Q: The target is excinuclease ABC subunit C from Alphaproteobacteria, possibly a single domain of it: MPYFVYILASRKHGTLYVGVTNDLARRTEQHRSGTATGFTRQHAVHRLVYAEEFDLIDEAIAVEKRLKKWRRSWKIQLIEKANPDWHDLLAP

The starting binder is: SLGRLSPEEEAEAVRIARPQMRVAAHLLEQLAARGASREELRAYIERRLRHFARYASKTERLRRLVRRWRDDAMRFLAAQR

In silico complex, binder last:
Amino acid sequence: MPYFVYILASRKHGTLYVGVTNDLARRTEQHRSGTATGFTRQHAVHRLVYAEEFDLIDEAIAVEKRLKKWRRSWKIQLIEKANPDWHDLLAP
Amino acid sequence: SLGRLSPEEEAEAVRIARPQMRVAAHLLEQLAARGASREELRAYIERRLRHFARYASKTERLRRLVRRWRDDAMRFLAAQR
Repeated sequence: MPYFVYILASRKHGTLYVGVTNDLARRTEQHRSGTATGFTRQHAVHRLVYAEEFDLIDEAIAVEKRLKKWRRSWKIQLIEKANPDWHDLLAP
Repeated sequence: SLGRLSPEEEAEAVRIARPQMRVAAHLLEQLAARGASREELRAYIERRLRHFARYASKTERLRRLVRRWRDDAMRFLAAQR
């Protein structure tokens, strides 16, 4: 079962949140419904703009920790390489 | 498009695109497992294909990768009730 490191955004170039999960669809729905962390709810950070899969949880956690320490501009570059329009990867 | 990539640029484009296509396939499966309807799954596939169009326009290798993803996703959809 894969693990995902993901980035949520409030909008293109908006507030960013980095997380890790093994069920991205469920986790994204939790953020959207307001049952997730207070930060993402308080800042309306619900759009899934980036995801990367990993086979090993320890690898995913290490990557998540590194991404959380990155400069905002580096996270934006990562998002835009794969998703320049900041599409929500799960929303209709 | 007349935009041709060097071998190095193509390799980088593939390196960026393949993980995104794998994630998209996993998300499709997770949506189905959580009870998304056939119509919702088809809409998801079509939206992801619109996103992948930028990869498919870059090289024939990337076009084939996106086509394979599409074919696999449509077979998955056909197997859903």

A: All structures and changes in binding here are predicted, not measured.

Q: Is the binder improved by E12D/H26N?

A: It appears not; predicted binding worsens, and no reliable pose emerges. In the binder's first helix, E12 only grazes target K81, while H26 rests against target P2 and F4 and hydrogen-bonds to E53. Both replacements are shorter, but their effects cannot be separated.

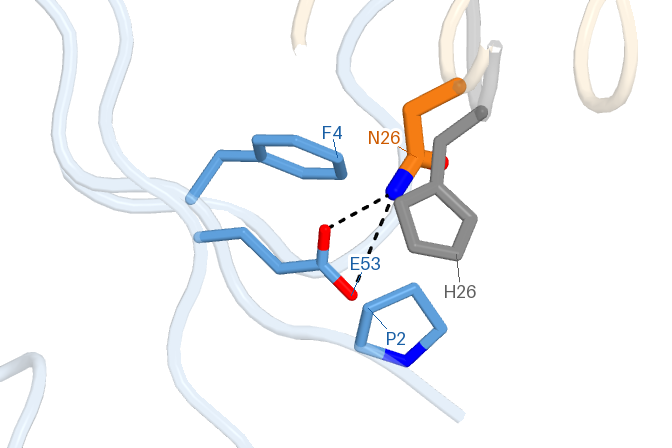
H26N near target P2, F4 and E53, with the old side chain gray, the new one orange and target residues blue. Each close-up shows one of several predicted models, with close polar atoms joined by dashes; some don't hold up in repeat predictions, and the text doesn't count them.

Q: Say whether Y44Q hurts or helps.

A: It is predicted to hurt. Y44, in the binder's second helix, lies against target L90. With glutamine the pose becomes uncertain, so this version of the binder may depend on that hydrophobic contact.

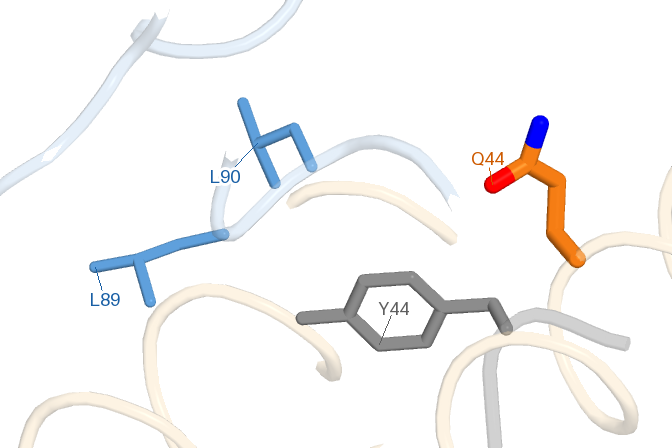
Y44Q beside target L89 and L90.

Q: Could H26A/R48A cost the binder some grip?

A: No, the predicted grip stays about as before. A26 keeps contact with target F4 but loses P2 and E53, and A48 gives up the arginine's contact with target L89. Neither original side chain seems essential, and the starting design remains the current lead.

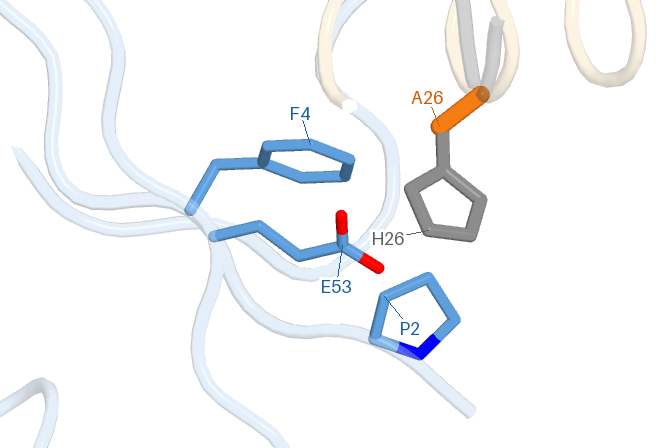
H26A near target P2, F4 and E53.

Q: What happens to binding with H26R alone?

A: It likely goes up sharply. Arginine leaves target P2 but lies against F4 and E53, replacing histidine's hydrogen bond to E53 with a salt bridge. Its long, positively charged side chain plausibly suits an aromatic ring next to an acid. This becomes the current lead.

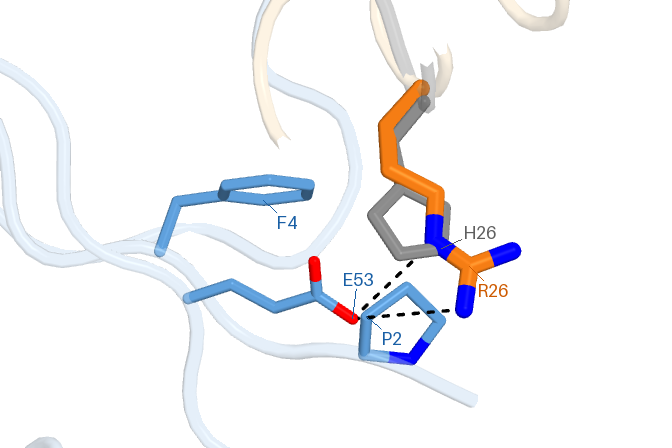
H26R near target P2, F4 and E53.

Q: Tell me whether R47H/R54H leaves binding better or worse than the current lead.

A: Better, by prediction, and both changes are kept. In the second helix, H47 retains arginine's contacts with target A91 and P92, including the hydrogen bond to A91's backbone, and adds one to D88's backbone. H54 touches target P84, as R54 did. The added bond may help, though neither change is tested alone.

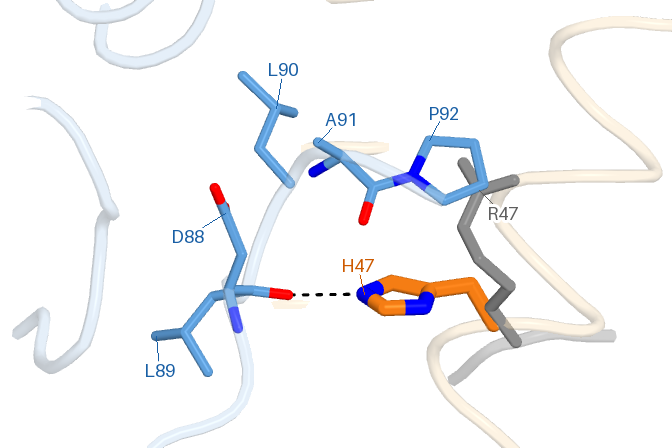
R47H along the target loop from D88 to P92.

Q: Does Y44Q improve the current lead?

A: It appears so, and it is carried forward. Q44 still touches target L90, and its amide hydrogen-bonds to the backbone of L89 and A91. Binder H47 meanwhile loses its A91 bond and P92 contact. The same change hurt the starting design, so its value seems to depend on the intervening changes, perhaps the smaller neighbor at 47.

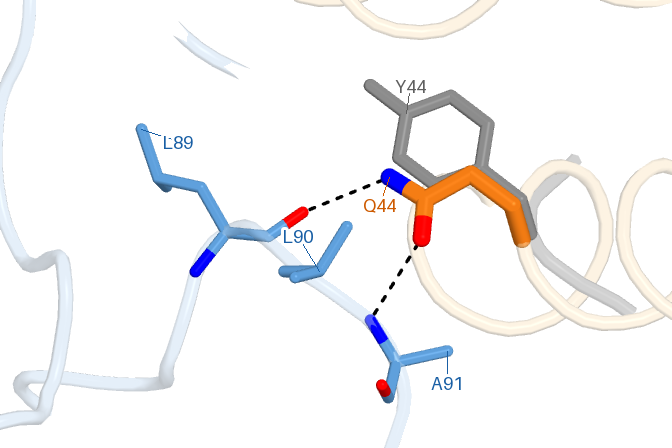
Y44Q beside target L89, L90 and A91.

Q: Does Y55F hurt or help?

A: Neither, in the predictions, so it is not kept. Removing the hydroxyl from this second-helix residue ends its hydrogen bond to target A82's backbone, and the ring only brushes A82. Binder H54 picks up a bond to that backbone, possibly compensating.

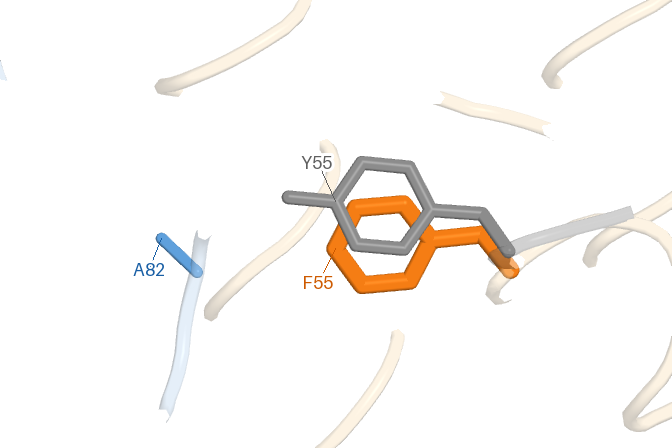
Y55F beside target A82.

Q: Could R22K/E40Q weaken the binder's hold?

A: No, the modelled hold is much the same, and the current lead stands. In the first helix, R22 now hardly reaches target E53, whereas K22 forms a salt bridge with it. Position 40 has no lasting target contact either way, and binder L27 loses touch with target L90. The bridge may add little because binder R26 already pairs with E53.

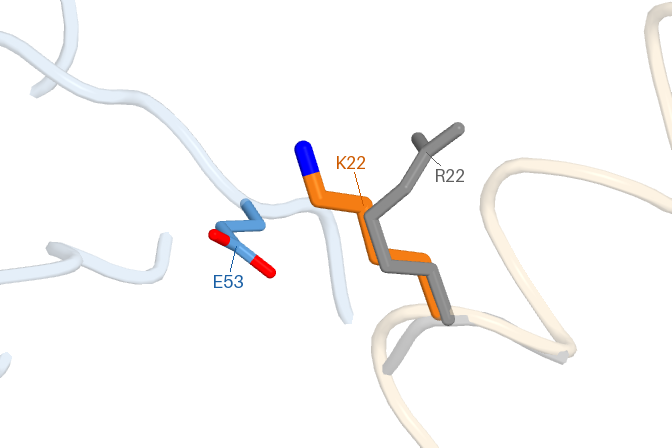
R22K beside target E53.

Q: What happens to binding in the L31P/R34Q variant?

A: It likely drops steeply. In the current lead, L31 contacts target A25 and L90, while R34 contacts A25 and R26, despite sharing the latter's charge. The variant sits differently, with P31 on target A82 and Q34 on P84. Proline may distort the first helix as well as removing leucine's hydrophobic bulk, but its share of the loss is unknown.

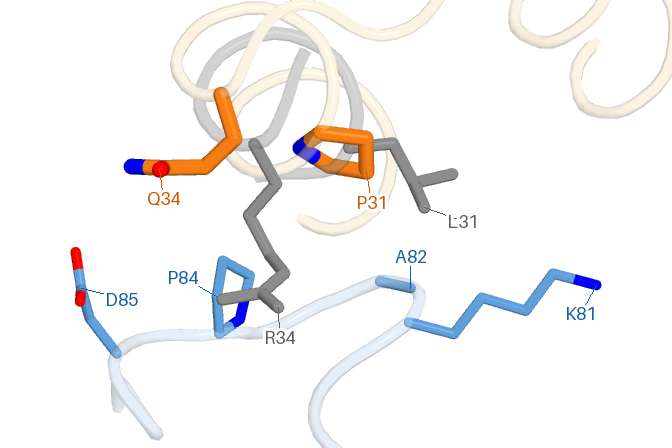
L31P/R34Q with the binders superimposed, near target K81, A82, P84 and D85.

Q: Does M21I/R22K leave binding better or worse?

A: Neither; predicted binding looks about equal, and the pair is dropped. Binder position 21 makes no steady target contact as methionine or isoleucine. K22 again bridges to target E53 without evident benefit.

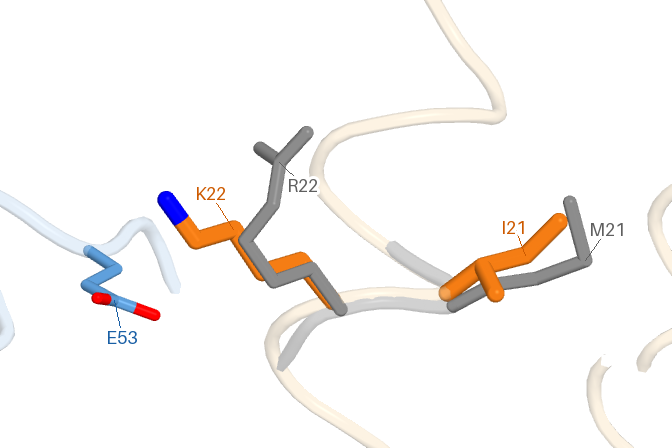
M21I/R22K with target E53.

Q: Is the binder improved by H47F?

A: It appears not; predicted binding is much worse. Phenylalanine touches target D88, A91 and P92, but its ring cannot make histidine's hydrogen bond to D88's backbone. Binder Q44 also loses its L89 bond and L90 contact, and binder R34 leaves A25. New contacts, from binder Q20 to target Y50 and binder R48 to L89's backbone, evidently fall short. This loop seems to favor a hydrogen-bonding partner at 47.

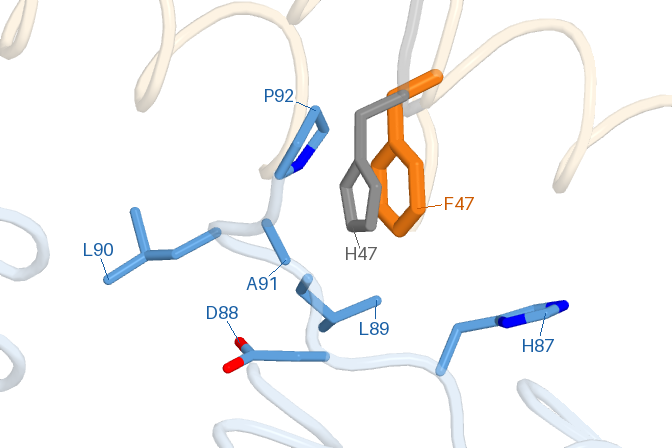
H47F along the target loop from H87 to P92.

Q: Say whether combining R22K/Y55F hurts or helps.

A: Neither, as modelled, so the current lead stays. The earlier patterns recur: K22 pairs with target E53, F55 loses tyrosine's bond to target A82's backbone, and binder H54 gains one there.

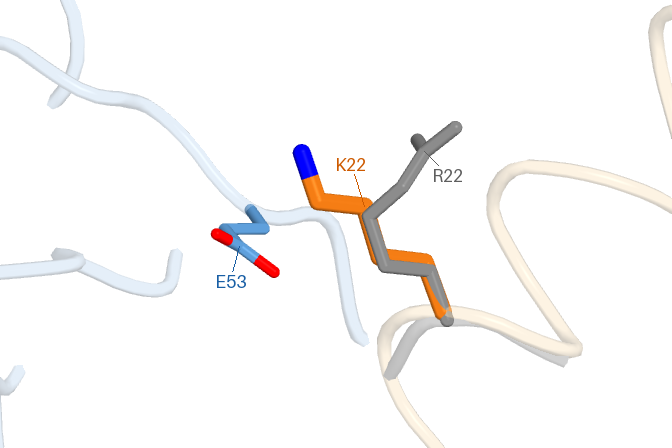
R22K next to target E53.

Q: Could A17L/Y55F cost any grip?

A: No, the expected grip is roughly unchanged, and neither change is kept. Position 17, in the first helix, has no steady target contact even as leucine. F55 just skims target K81 and A82. This time H54 gains no bond, suggesting that the tyrosine's bond is dispensable even without a replacement.

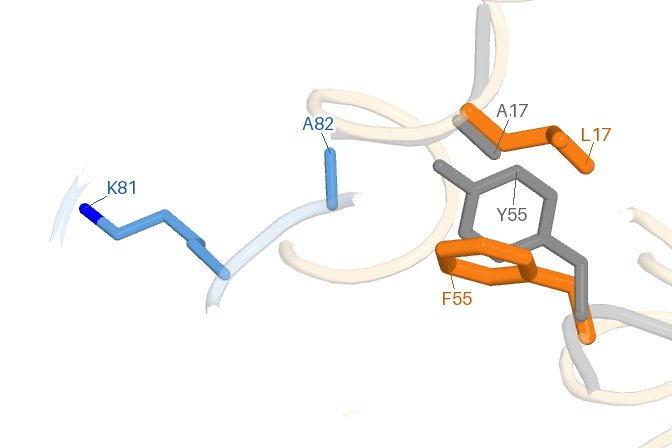
A17L/Y55F with target K81 and A82.

Q: What happens to binding with R26Q?

A: It likely falls a long way, and no dependable pose is found. Glutamine is shorter and neutral, so it cannot reproduce arginine's salt bridge to target E53 while lying against F4. Together with the gain from H26R, this points to charge and reach as what matters here.

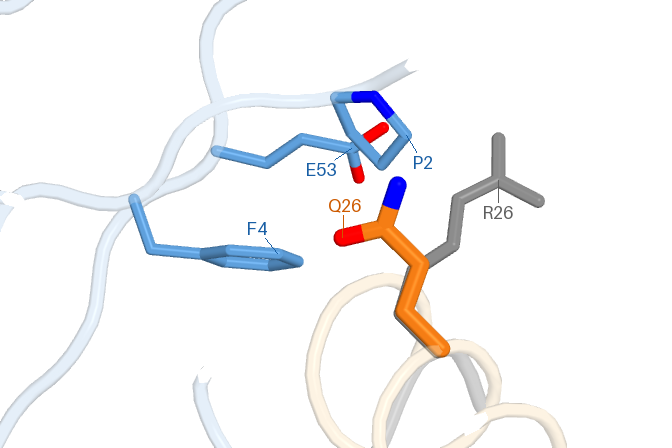
R26Q overlaid on the earlier pose, near target P2, F4 and E53.

Q: Tell me whether E12H/Q30G makes binding better or worse.

A: Far worse, by prediction. Q30, in the first helix, touches target D23 and hydrogen-bonds to the backbone of N22, L24 and A25. Glycine loses all of this and tends to destabilize helices. The pose changes, with H12 bonding to target Y50 where E12 grazed K81. Losing Q30 is the likelier cause, though it is not isolated.

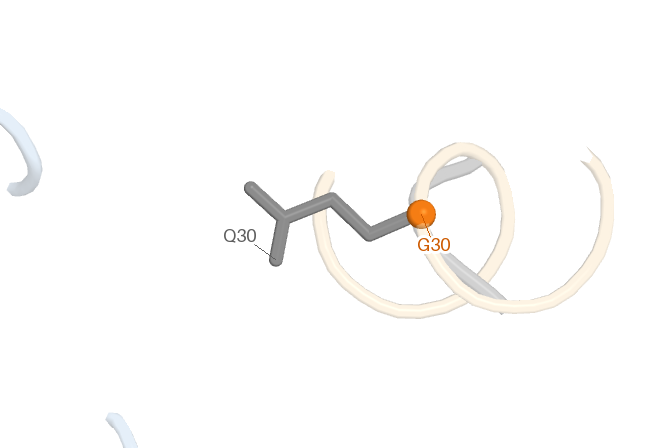
Q30G with the binders superimposed and no target residue close enough to draw.

Q: Is the binder improved by E8A/R48T?

A: It appears so, and both changes are kept. Position 8, in the first helix, makes no steady target contact before or after, and T48 only brushes target L89, which R48 lay against. Binder H54 gains a bond to target A82's backbone, but that also appeared in trials without improvement, so the contacts do not clearly explain the result.

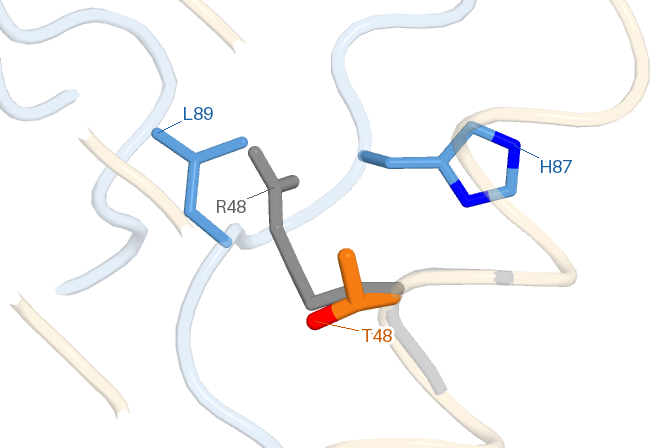
R48T near target H87 and L89.

Q: Which design is best overall?

A: The one carrying E8A/H26R/Y44Q/R47H/R48T/R54H, predicted to bind far better than the start, with a confidently modelled interface: SLGRLSPAEEAEAVRIARPQMRVAARLLEQLAARGASREELRAQIEHTLRHFAHYASKTERLRRLVRRWRDDAMRFLAAQR

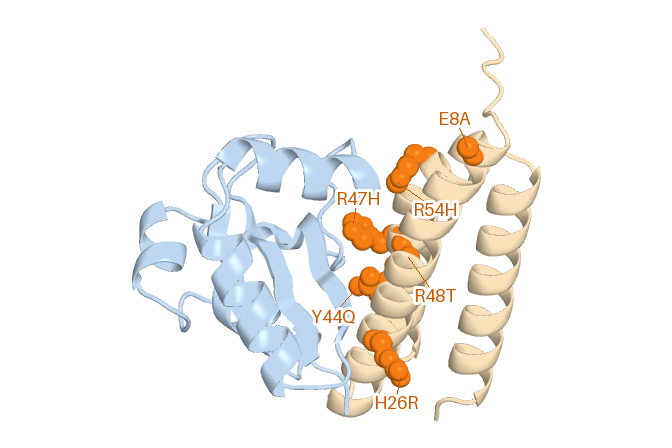
The final complex, target pale blue and binder pale orange, with changed side chains as orange spheres.

Q: What does this target want from a binder?

A: The predictions most clearly favor arginine at binder position 26, spanning target F4 and E53. They also favor side chains that hydrogen-bond to the target's backbone: Q30 to N22, L24 and A25; H47 to D88; and Q44 to L89 and A91, though glutamine helps only after the changes at 26, 47 and 54.

Hydrophobic binder residues support these: L27 and L31 around target A25 and L90, V23 at A51 and E52, and I16 at K81 and A82. Binder Q20 bonds to target A51's backbone, and H51 and H54 cover N83, P84 and H87. None of these is tested alone.

The predictions show little preference between arginine and lysine at 22 or tyrosine and phenylalanine at 55, and 48 needs no long side chain. They argue against glutamine at 26, phenylalanine at 47 and, from paired changes only, glycine at 30 and proline at 31.